Predicted effects of sequence changes in a minibinder against a CheW-like domain

The binder covers a surface where a short greasy loop is bordered by charged side chains, on a CheW-like domain-containing protein from Chromatiaceae. The target sequence used here may be only one domain of that protein. CheW-like domains are best known from bacterial chemotaxis, where they help couple receptors to a signalling kinase.

Target sequence: MTELEQLIQSHQQRAFPPPDGAARREQWLGELTQLLSELQEQLIAAGVPQDNIRLLEVPLNEDVLGFYEAPGLCVRIGTSEVVFQPKGARIIGALGRLCVIGPRGRAKLIADVDDNGEKDAPPLHHTQAWRWFVYPEQERGGQFLLTKDSLAHLLKLVLG

Starting binder, a minibinder of 81 residues: SEEELDRKAEELEELIEAVEKEYKHVPEMKEFFAELRELLENWKNAKRRDELADRVDKFEDENSIDSTANSRRLFRFVRRQ

The two are predicted to dock like this:
């Protein structure tokens, strides 16, 4: 068997059972579900009634990943609403992305693994925990890591 | 400082080269990299840095393309400027 035949056969096996798309989608949906669960827990602990937090099902259609539904959140705070809407995982600058939408602004949540800016950071490993960064849409350079402490900053950006 | 801007431009050029090698078989990225390099030639101009950031955001929004560690690093680098 030639080196070319081995290379082609290897890529063909990766593409079909199990396809890279299904595994990628499962990883994205798992990390997304974990993020939304943590957000809901923090919002409830901060005083948002559980009845004011609604799980959304968002249809997405992404090349390689196919058509699928991804979870989001709709959170009512007073007379305002904040929506955490998944946008997809086939994003050249991210492992996954959501848009956070409020009455006074929007922000992106961008998933990555923390490489601390190292030039030759290792490739993504499926076991590395994802971290979520907030990128305000109206302010370049104002990005920050989403944490229990910075959730209030994110909500301030979108609620005013 | 001018020296800091020169260092950052060199770092950005290295990131663009690394990402370009990883995506050489994705034809819609050829024009994107050409645009990035053109903007990089005027890196010391703040308006060009703003345009670079806007261009990467627009490209990310318009295309469904898997990321690599280097592409995520490139986009993060540009957005911090």
């Amino acid at each position: 068997m030639t080196e070319l035949e081995q290379l082609i056969q290897s890529h063909q096996q990766r593409a079909f059972p199990p396809p890279d798309g299904a595994a990628r989608r499962e990883q994205w949906l798992g990390e997304l579900t974990q993020l939304l669960s943590e957000l809901q827990e923090q919002l409830i602990a901060a005083g948002v009634p559980q009845d004011n937090i609604r799980l959304l099902e968002v249809p997405l259609n992404e090349d390689v990943l196919g058509f699928y539904e991804a979870p989001g959140l709709c959170v009512r705070i007073g007379t305002s609403e904040v929506v955490f809407q998944p946008k997809g995982a086939r994003i050249i600058g991210a492992l996954g992305r959501l848009c956070v939408i409020g009455p006074r602004g929007r922000a992106k949540l961008i998933a990555d693994v923390d490489d601390n800016g190292e030039k030759d950071a290792p490739p993504l490993h499926h076991t590395q925990a994802w971290r979520w960064f907030v990128y305000p849409e109206q302010e370049r350079g104002g990005q920050f890591l989403l944490t229990k402490d910075s959730l209030a900053h994110l909500l301030k950006l979108v609620l005013g | 400082s001018e020296e800091e801007l020169d260092r950052k431009a060199e770092e950005l050029e290295e990131l663009i080269e690394a990402v370009e090698k990883e995506y050489k078989h994705v034809p819609e990225m050829k024009e994107f990299f050409a645009e990035l390099r053109e903007l990089l030639e005027n890196w010391k101009n703040a308006k060009r840095r703003d345009e670079l950031a806007d261009r990467v955001d627009k490209f990310e929004d318009e295309n469904s393309i898997d990321s690599t560690a280097n592409s995520r690093r490139l986009f993060r680098f540009v957005r911090r400027q």

The centre of the site is the target loop Arg90 to Ala94, with Ile92 as its most contacted residue. Around it lie the basic residues Arg24, Arg97, Lys108 and Arg140 and the acidic residues Asp112 and Asp115. The starting binder meets this surface with its third and fourth helices and the loop between them, helped by Tyr23 and Met29. Nothing here has been measured in a laboratory: the structures are computed, and each effect is called from how a structure prediction model scores the interface. Each design alters the best one so far, called the reference.

The first design carries Asp57Arg + Phe75Glu. With these changes applied, predicted binding to the target is greatly reduced, and the reference stays as it is. In the reference, Asp57 on helix 3 makes only slight contact with the target's Lys108, while Phe75 on helix 4 packs against Ile92 and Gly93. The model cannot place the variant reliably, so its new contacts are unknown. A likely reason is that Glu75 puts a charge where a greasy ring met Ile92, although Arg57 also brings positive charge towards Lys108.

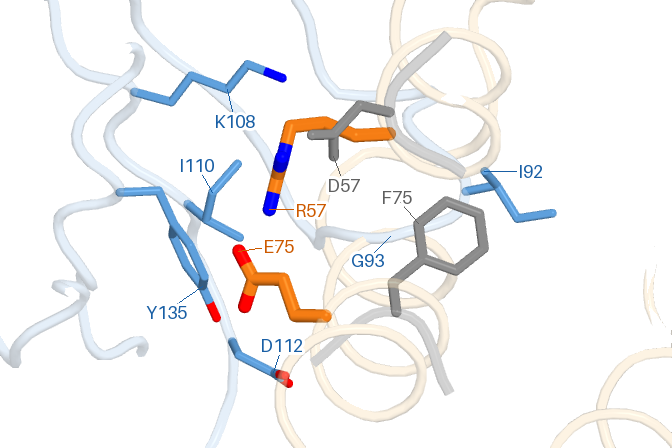
Asp57Arg and Phe75Glu, old side chains in gray and new ones in orange, laid onto the earlier design's pose near target residues Ile92, Gly93, Lys108 and Tyr135 in blue. The close-ups each come from a single predicted structure, whose polar contacts are dashed; some don't hold up in repeat predictions, and the text doesn't count them.

The next design carries Glu35Ile + Ser64Gln. In the model, this pair renders the binder stickier toward the target, and both changes are carried forward. Residue 35, on helix 2, has no steady target contact before or after. Ser64, in the loop before helix 4, offers only a backbone hydrogen bond to the target's Arg90. Gln64 keeps that bond, and its side chain adds hydrogen bonds to the backbone of Asn61 and Asp63 and packs on Glu62. The longer polar side chain probably helps by reaching more of the target, but the two changes are not separated.

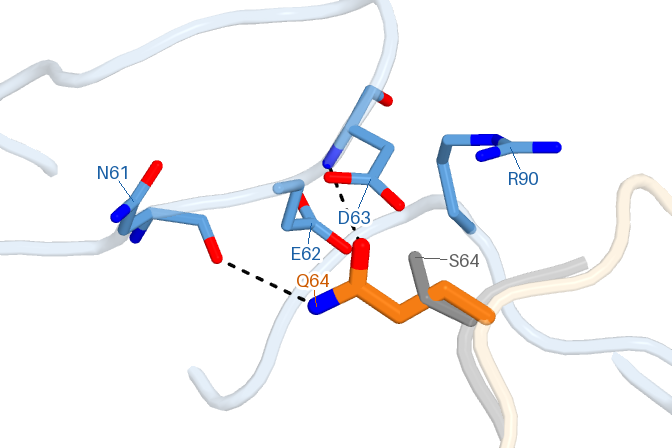
Ser64Gln beside target residues Asn61, Glu62, Asp63 and Arg90.

Asp61Tyr + Arg73Pro comes next. The binder bearing both is predicted to engage the target far less tightly than the reference does, so neither is kept. Asp61 on helix 3 forms salt bridges with the target's Arg97 and Lys108, and Arg73 on helix 4 forms one with Asp115. No reliable pose emerges for the variant. Both changes remove a charge that pairs with the target, and proline may also disturb the helix; the design cannot say which matters more.

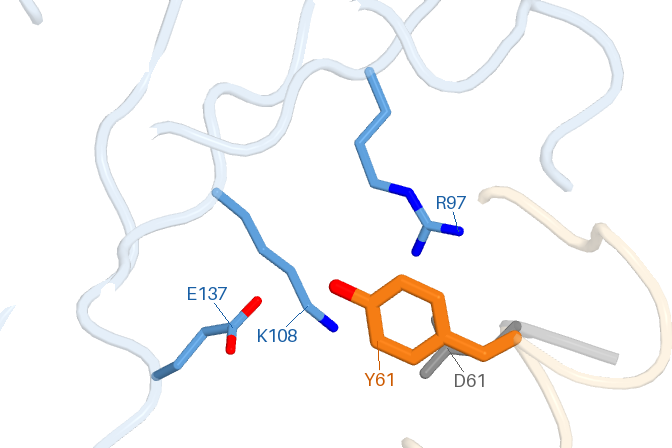
Asp61Tyr laid onto the earlier design's pose, near target residues Arg97, Lys108 and Glu137.

The following design tests Phe32Leu + Gln64Phe. With these in place, predicted binding to the target is about the same as for the reference, which stands. Residue 32 on helix 2 has at most a slight contact with Ile92. At position 64, phenylalanine gives up the hydrogen bonds to Asn61 and Asp63 and the packing on Glu62, leaving only a light touch on Arg90. The contacts do not explain why so visible a loss costs so little.

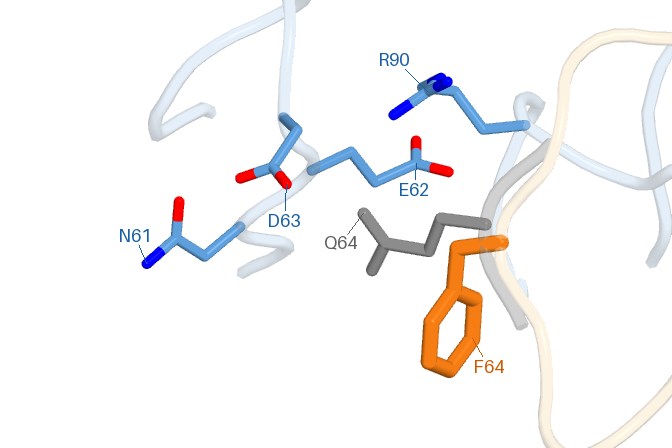
Gln64Phe beside target residues Asn61, Glu62, Asp63 and Arg90.

Asp61Ser + Arg80Met follows. With these changes applied, binding to the target is presumably maintained, and the reference is unchanged. Ser61 loses both salt bridges and only grazes Arg97, while residue 80, near the end of helix 4, touches Gln143 lightly either way. One possible reason for the tolerance is that the binder's neighbouring Glu60 still pairs with Arg97.

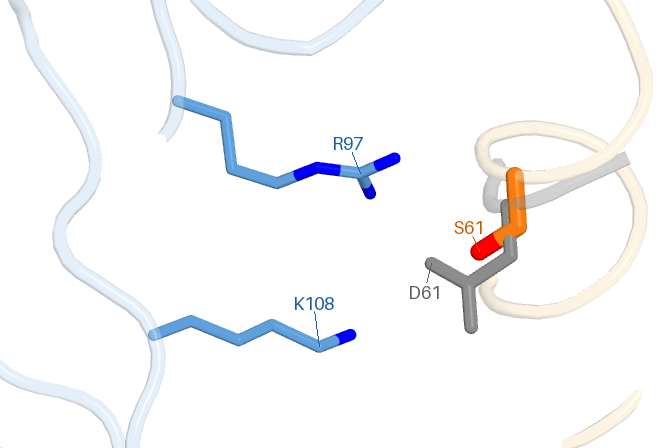
Asp61Ser beside target residues Arg97 and Lys108.

Glu60Lys + Phe75Tyr is the next pair. As modelled, it renders the binder much less sticky toward the target, and the reference stays. Glu60 on helix 3 packs on Ile91 and Ile92, bonds to the backbone of Gly93 and forms a salt bridge with Arg97. Lys60 keeps the packing but loses the salt bridge, and its hydrogen bond moves to the backbone of Ile92. Tyr75 leaves Ile92 and Gly93 and packs on Tyr135 instead. Like charges at Lys60 and Arg97 probably contribute, though the altered ring contact may too.

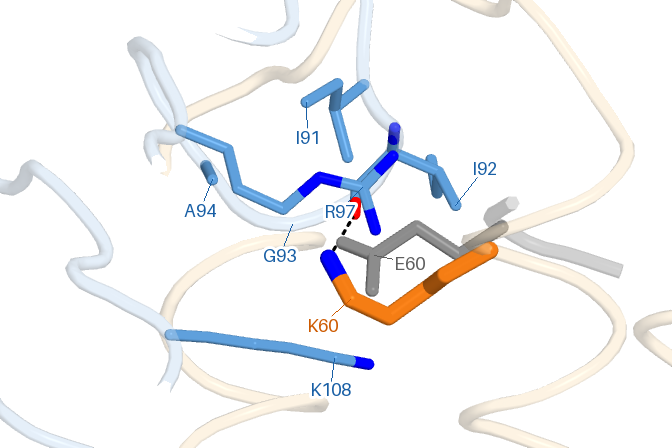
Glu60Lys beside target residues Ile91, Ile92, Gly93, Ala94, Arg97 and Lys108.

The next design combines Ile65Lys + Arg72His + Arg79Ile. The binder bearing them is expected to engage the target far less tightly than the reference does, and none is kept. Ile65, in the loop, packs on Ile92 and pairs backbone to backbone with Arg90, Ile91 and Ile92. Arg72 on helix 4 packs on Gly93, Ala94, Leu95 and Asp112 and forms a salt bridge with Asp112. Arg79, further along, bonds to the backbone of Gly93 and packs on Ile110 and Tyr135. The model finds no dependable pose, and with three contact residues altered at once, the blame cannot be divided.

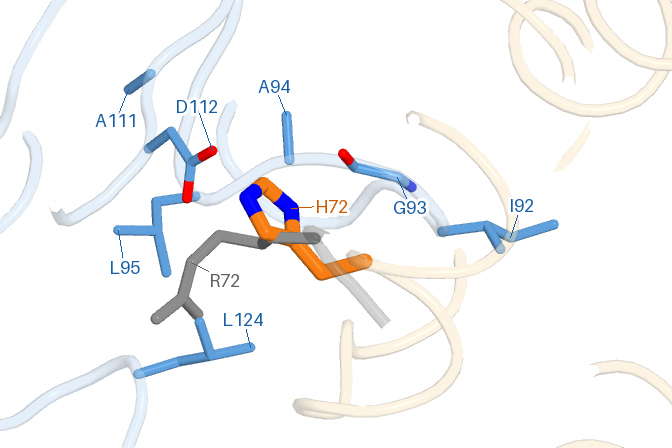
Arg72His beside target residues Ile92, Gly93, Ala94, Leu95, Ala111, Asp112 and Leu124.

Ile65Tyr + Ser67His is tried next. With both in place, predicted binding to the target is about the same as for the reference, which stays. Tyr65 still packs on Ile92 and keeps its backbone pairing with Ile91 and Ile92, but not with Arg90. Ser67, also in the loop, trades its hydrogen bond to the backbone of Ala94 for wider packing by His67 on Ile92, Ala94 and Leu95. Both new rings can plausibly rest against this greasy stretch, which fits the even result.

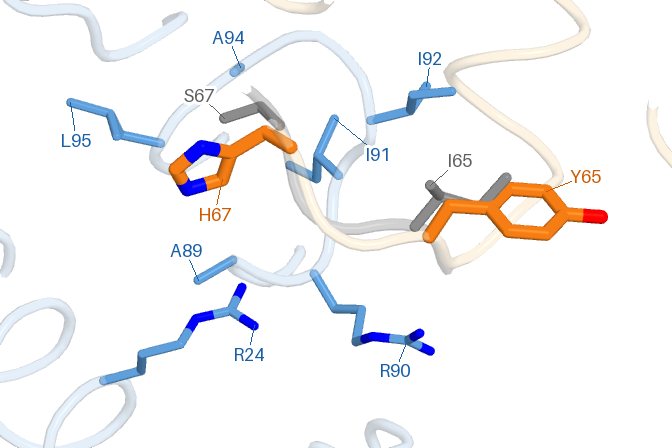
Ile65Tyr and Ser67His beside target residues Arg24, Ala89, Arg90, Ile91, Ile92, Ala94 and Leu95.

Another design carries Tyr23Phe + Asp66Pro. With these applied, binding to the target is presumably maintained, and the reference is unchanged. Tyr23, in a loop, packs on Ile92, whereas Phe23 shows no steady contact. Asp66 forms salt bridges with Arg24 and Arg90; Pro66 cannot, but it packs on Arg90. That packing may offset part of the lost charge pairing.

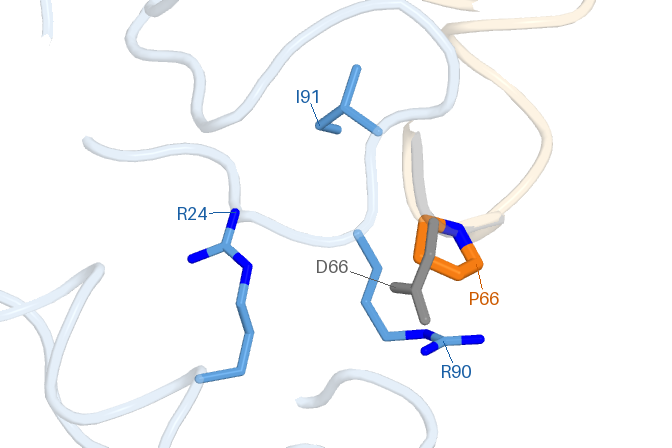
Asp66Pro beside target residues Arg24, Arg90 and Ile91.

Tyr23Leu + Gln64Thr + Arg72His comes next. By prediction, this set renders the binder much less sticky toward the target, and the reference stays. Leu23 and Thr64 have no steady contact. His72 loses the salt bridge with Asp112 and the packing on Ala94 and Leu95, keeping Gly93 and adding Leu124. The backbone pairing of Ile65 with Arg90 and Ile91 also goes. Losing the charge pair with Asp112 is a plausible cause, but the design does not isolate it.

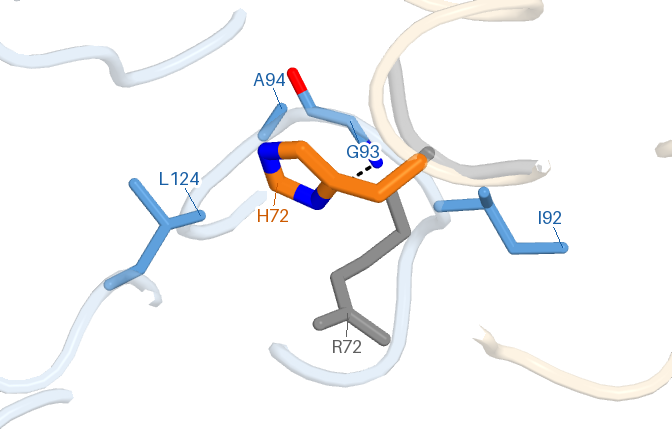
Arg72His with the old binder laid onto the new pose, near target residues Ile92, Gly93, Ala94 and Leu124.

The next pair is Trp43Phe + Gln64Glu. The binder bearing it is predicted to engage the target as tightly as the reference does, so the reference stands. Residue 43, in a loop, has no steady contact in either form. Glu64 still packs on Glu62, bonds to the backbone of Asp63 and keeps its own backbone bond to Arg90, losing only the bond to Asn61. Glutamate is close to glutamine in size, which probably lets most of the contacts persist.

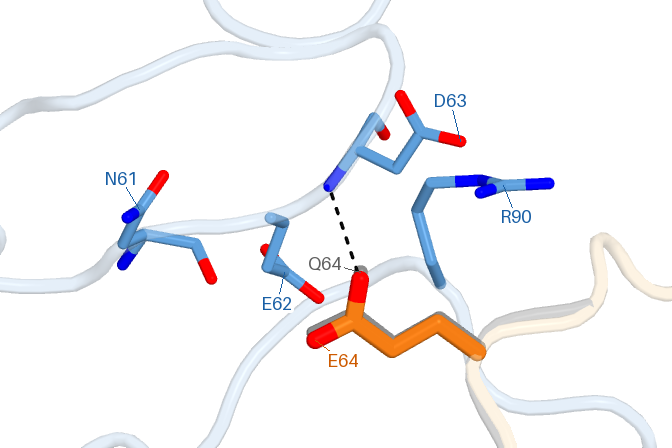
Gln64Glu beside target residues Asn61, Glu62, Asp63 and Arg90.

Glu14Phe + Glu60Arg + Arg73Ala follows. With these in place, binding to the target is predicted to be far weaker than for the reference, which is kept. Residue 14 on helix 1 has no steady contact before or after. Arg60 retains the packing on Ile91 and Ile92 and the bond to the backbone of Gly93, but not the salt bridge with Arg97. Ala73 loses the one with Asp115. Positive charge facing Arg97 is again a likely burden, with Ala73 a possible partner in the loss.

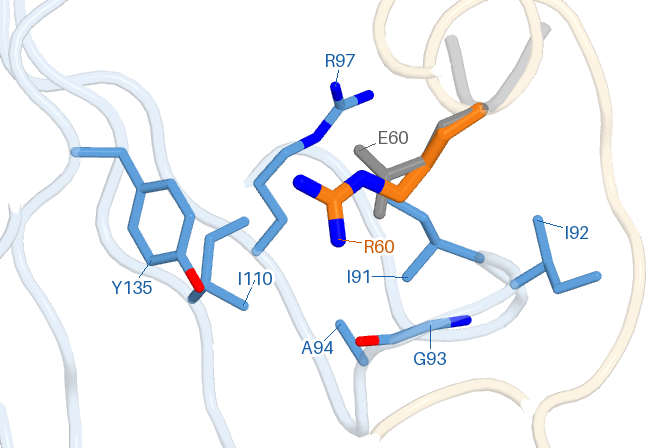
Glu60Arg beside target residues Ile91, Ile92, Gly93, Ala94, Arg97, Ile110 and Tyr135.

His25Asp + Gln64Glu + Ala69Pro is next. With these applied, binding to the target is presumably maintained, and nothing is carried forward. Residue 25, in a loop, has no steady contact in either form. Glu64 makes the same contacts as in the earlier design that carried it. Pro69, near the start of helix 4, only grazes Asp115. The even result fits an interface that hardly changes.

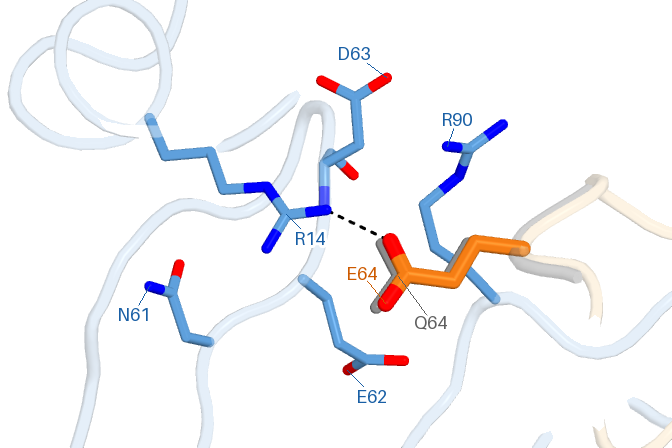
Gln64Glu beside target residues Arg14, Asn61, Glu62, Asp63 and Arg90.

A further design carries Gln64Ala + Ile65Val + Arg80Ala. In the model, it renders the binder no more or less sticky toward the target, and the reference stays. Ala64 keeps only a slight contact with Arg90. Val65 preserves both the packing on Ile92 and the backbone pairing with Arg90, Ile91 and Ile92, as might be expected of a similar greasy side chain. Ala80 touches Gly141 and Gln143 lightly.

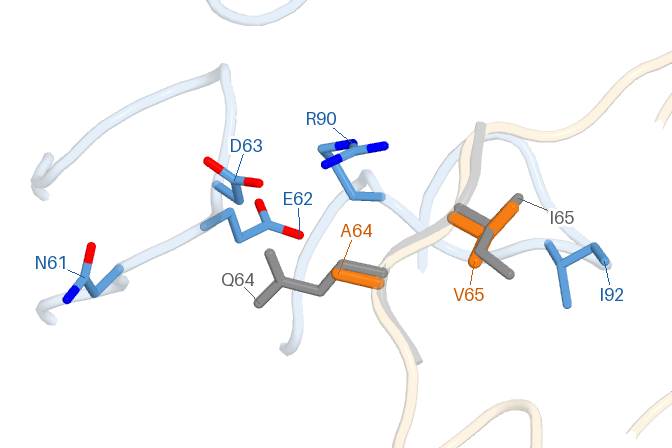
Gln64Ala and Ile65Val beside target residues Asn61, Glu62, Asp63, Arg90 and Ile92.

Asp54Tyr + Ile65Asp is tried next. The binder bearing both is predicted to engage the target far less tightly than the reference does, so neither is kept. Asp54 on helix 3 forms a salt bridge with Arg140, which tyrosine cannot replace, and Asp65 puts a charge where isoleucine packs on Ile92. The pose is too uncertain to read. The buried-looking greasy contact seems a poor place for a charge, but the share of each change is unknown.

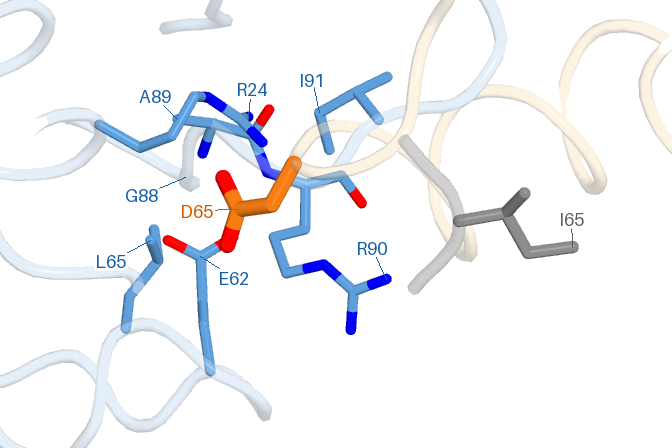
Ile65Asp laid onto the earlier design's pose, near target residues Arg24, Glu62, Leu65, Gly88, Ala89, Arg90 and Ile91.

The next design carries Glu14Gln + Arg76Tyr + Arg80Glu. With these in place, binding to the target is predicted to be stronger than for the reference, and all three are carried forward. Residue 14 still has no steady contact. Arg76 on helix 4 gives up its salt bridge with Asp112, which the binder's Arg72 retains; Tyr76 packs on Phe133 and Gln143 and makes a backbone hydrogen bond to Gln143. Glu80 turns a slight touch on Gln143 into a hydrogen bond and packing. Nearby, Asp57 gains a bond to Tyr135, and Arg79 gains bonds to Gly141 and Gln143. An aromatic ring probably suits Phe133 better than a charge does, but the gain belongs to the set.

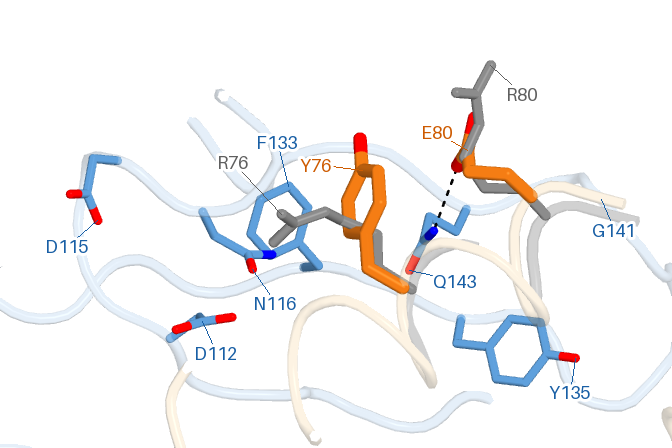
Arg76Tyr and Arg80Glu beside target residues Asp112, Asp115, Asn116, Phe133, Tyr135, Gly141 and Gln143.

Tyr23Phe + Asp66Leu follows. With these applied, predicted binding to the target is greatly reduced, and the reference stays. Leucine at 66 cannot form the salt bridges with Arg24 and Arg90, and the model gives no trustworthy pose. Tyr23Phe was tolerated beside Asp66Pro, in an earlier reference, so Leu66 is the likelier problem. Lost charge alone does not explain it, since proline lacks that charge too.

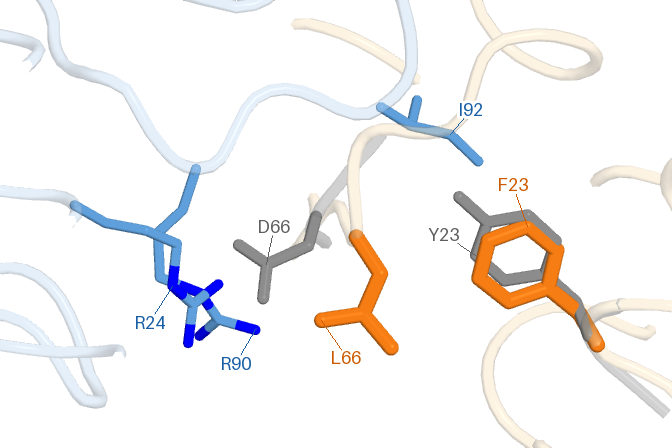
Tyr23Phe and Asp66Leu laid onto the earlier design's pose, near target residues Arg24, Arg90 and Ile92.

The best design overall is therefore the starting binder with Glu14Gln, Glu35Ile, Ser64Gln, Arg76Tyr and Arg80Glu, and its predicted binding is far stronger than that of the start.

Best binder: SEEELDRKAEELEQLIEAVEKEYKHVPEMKEFFAILRELLENWKNAKRRDELADRVDKFEDENQIDSTANSRRLFYFVREQ

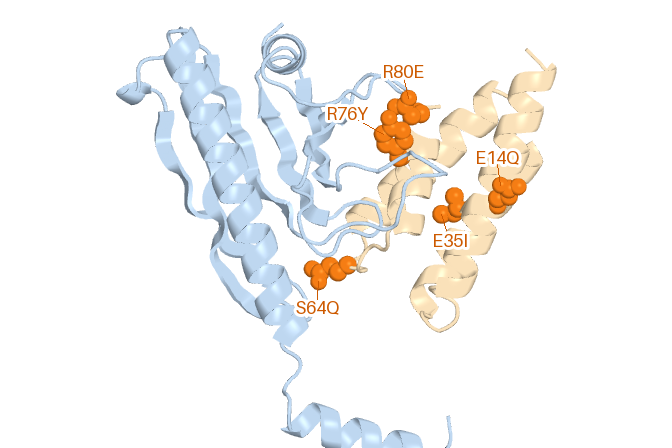
The whole complex, target in pale blue and binder in pale orange, with the side chains that differ from the start as orange spheres.

What the predictions favor is a greasy core with matched charges around it. Against the target's Ile92, position 65 wants a greasy or aromatic side chain: valine and tyrosine hold up, while lysine and aspartate appear only in designs that fail. Phe75 is best left alone, since both designs that alter it fall far behind, each with a second change. Glu60, facing Arg97, should stay acidic; lysine and arginine both accompany large losses, though never alone. Arg72 should stay basic to pair with Asp112, as histidine appears in two poor designs, again in company.

Other positions give more room. Position 64 accepts glutamine, glutamate, phenylalanine and alanine with little predicted difference, so its added hydrogen bonds should not be credited with the early gain. Asp61 can become serine, but tyrosine there, alongside Arg73Pro, goes with a large loss. Position 66 tolerates proline but apparently not leucine. Near Phe133 and Gln143, tyrosine at 76 and glutamate at 80 are favored as a pair, while methionine or alanine at 80 changes little. The main things to avoid are charges against Ile92, positive charge facing Arg97, and several changes to contact residues at once.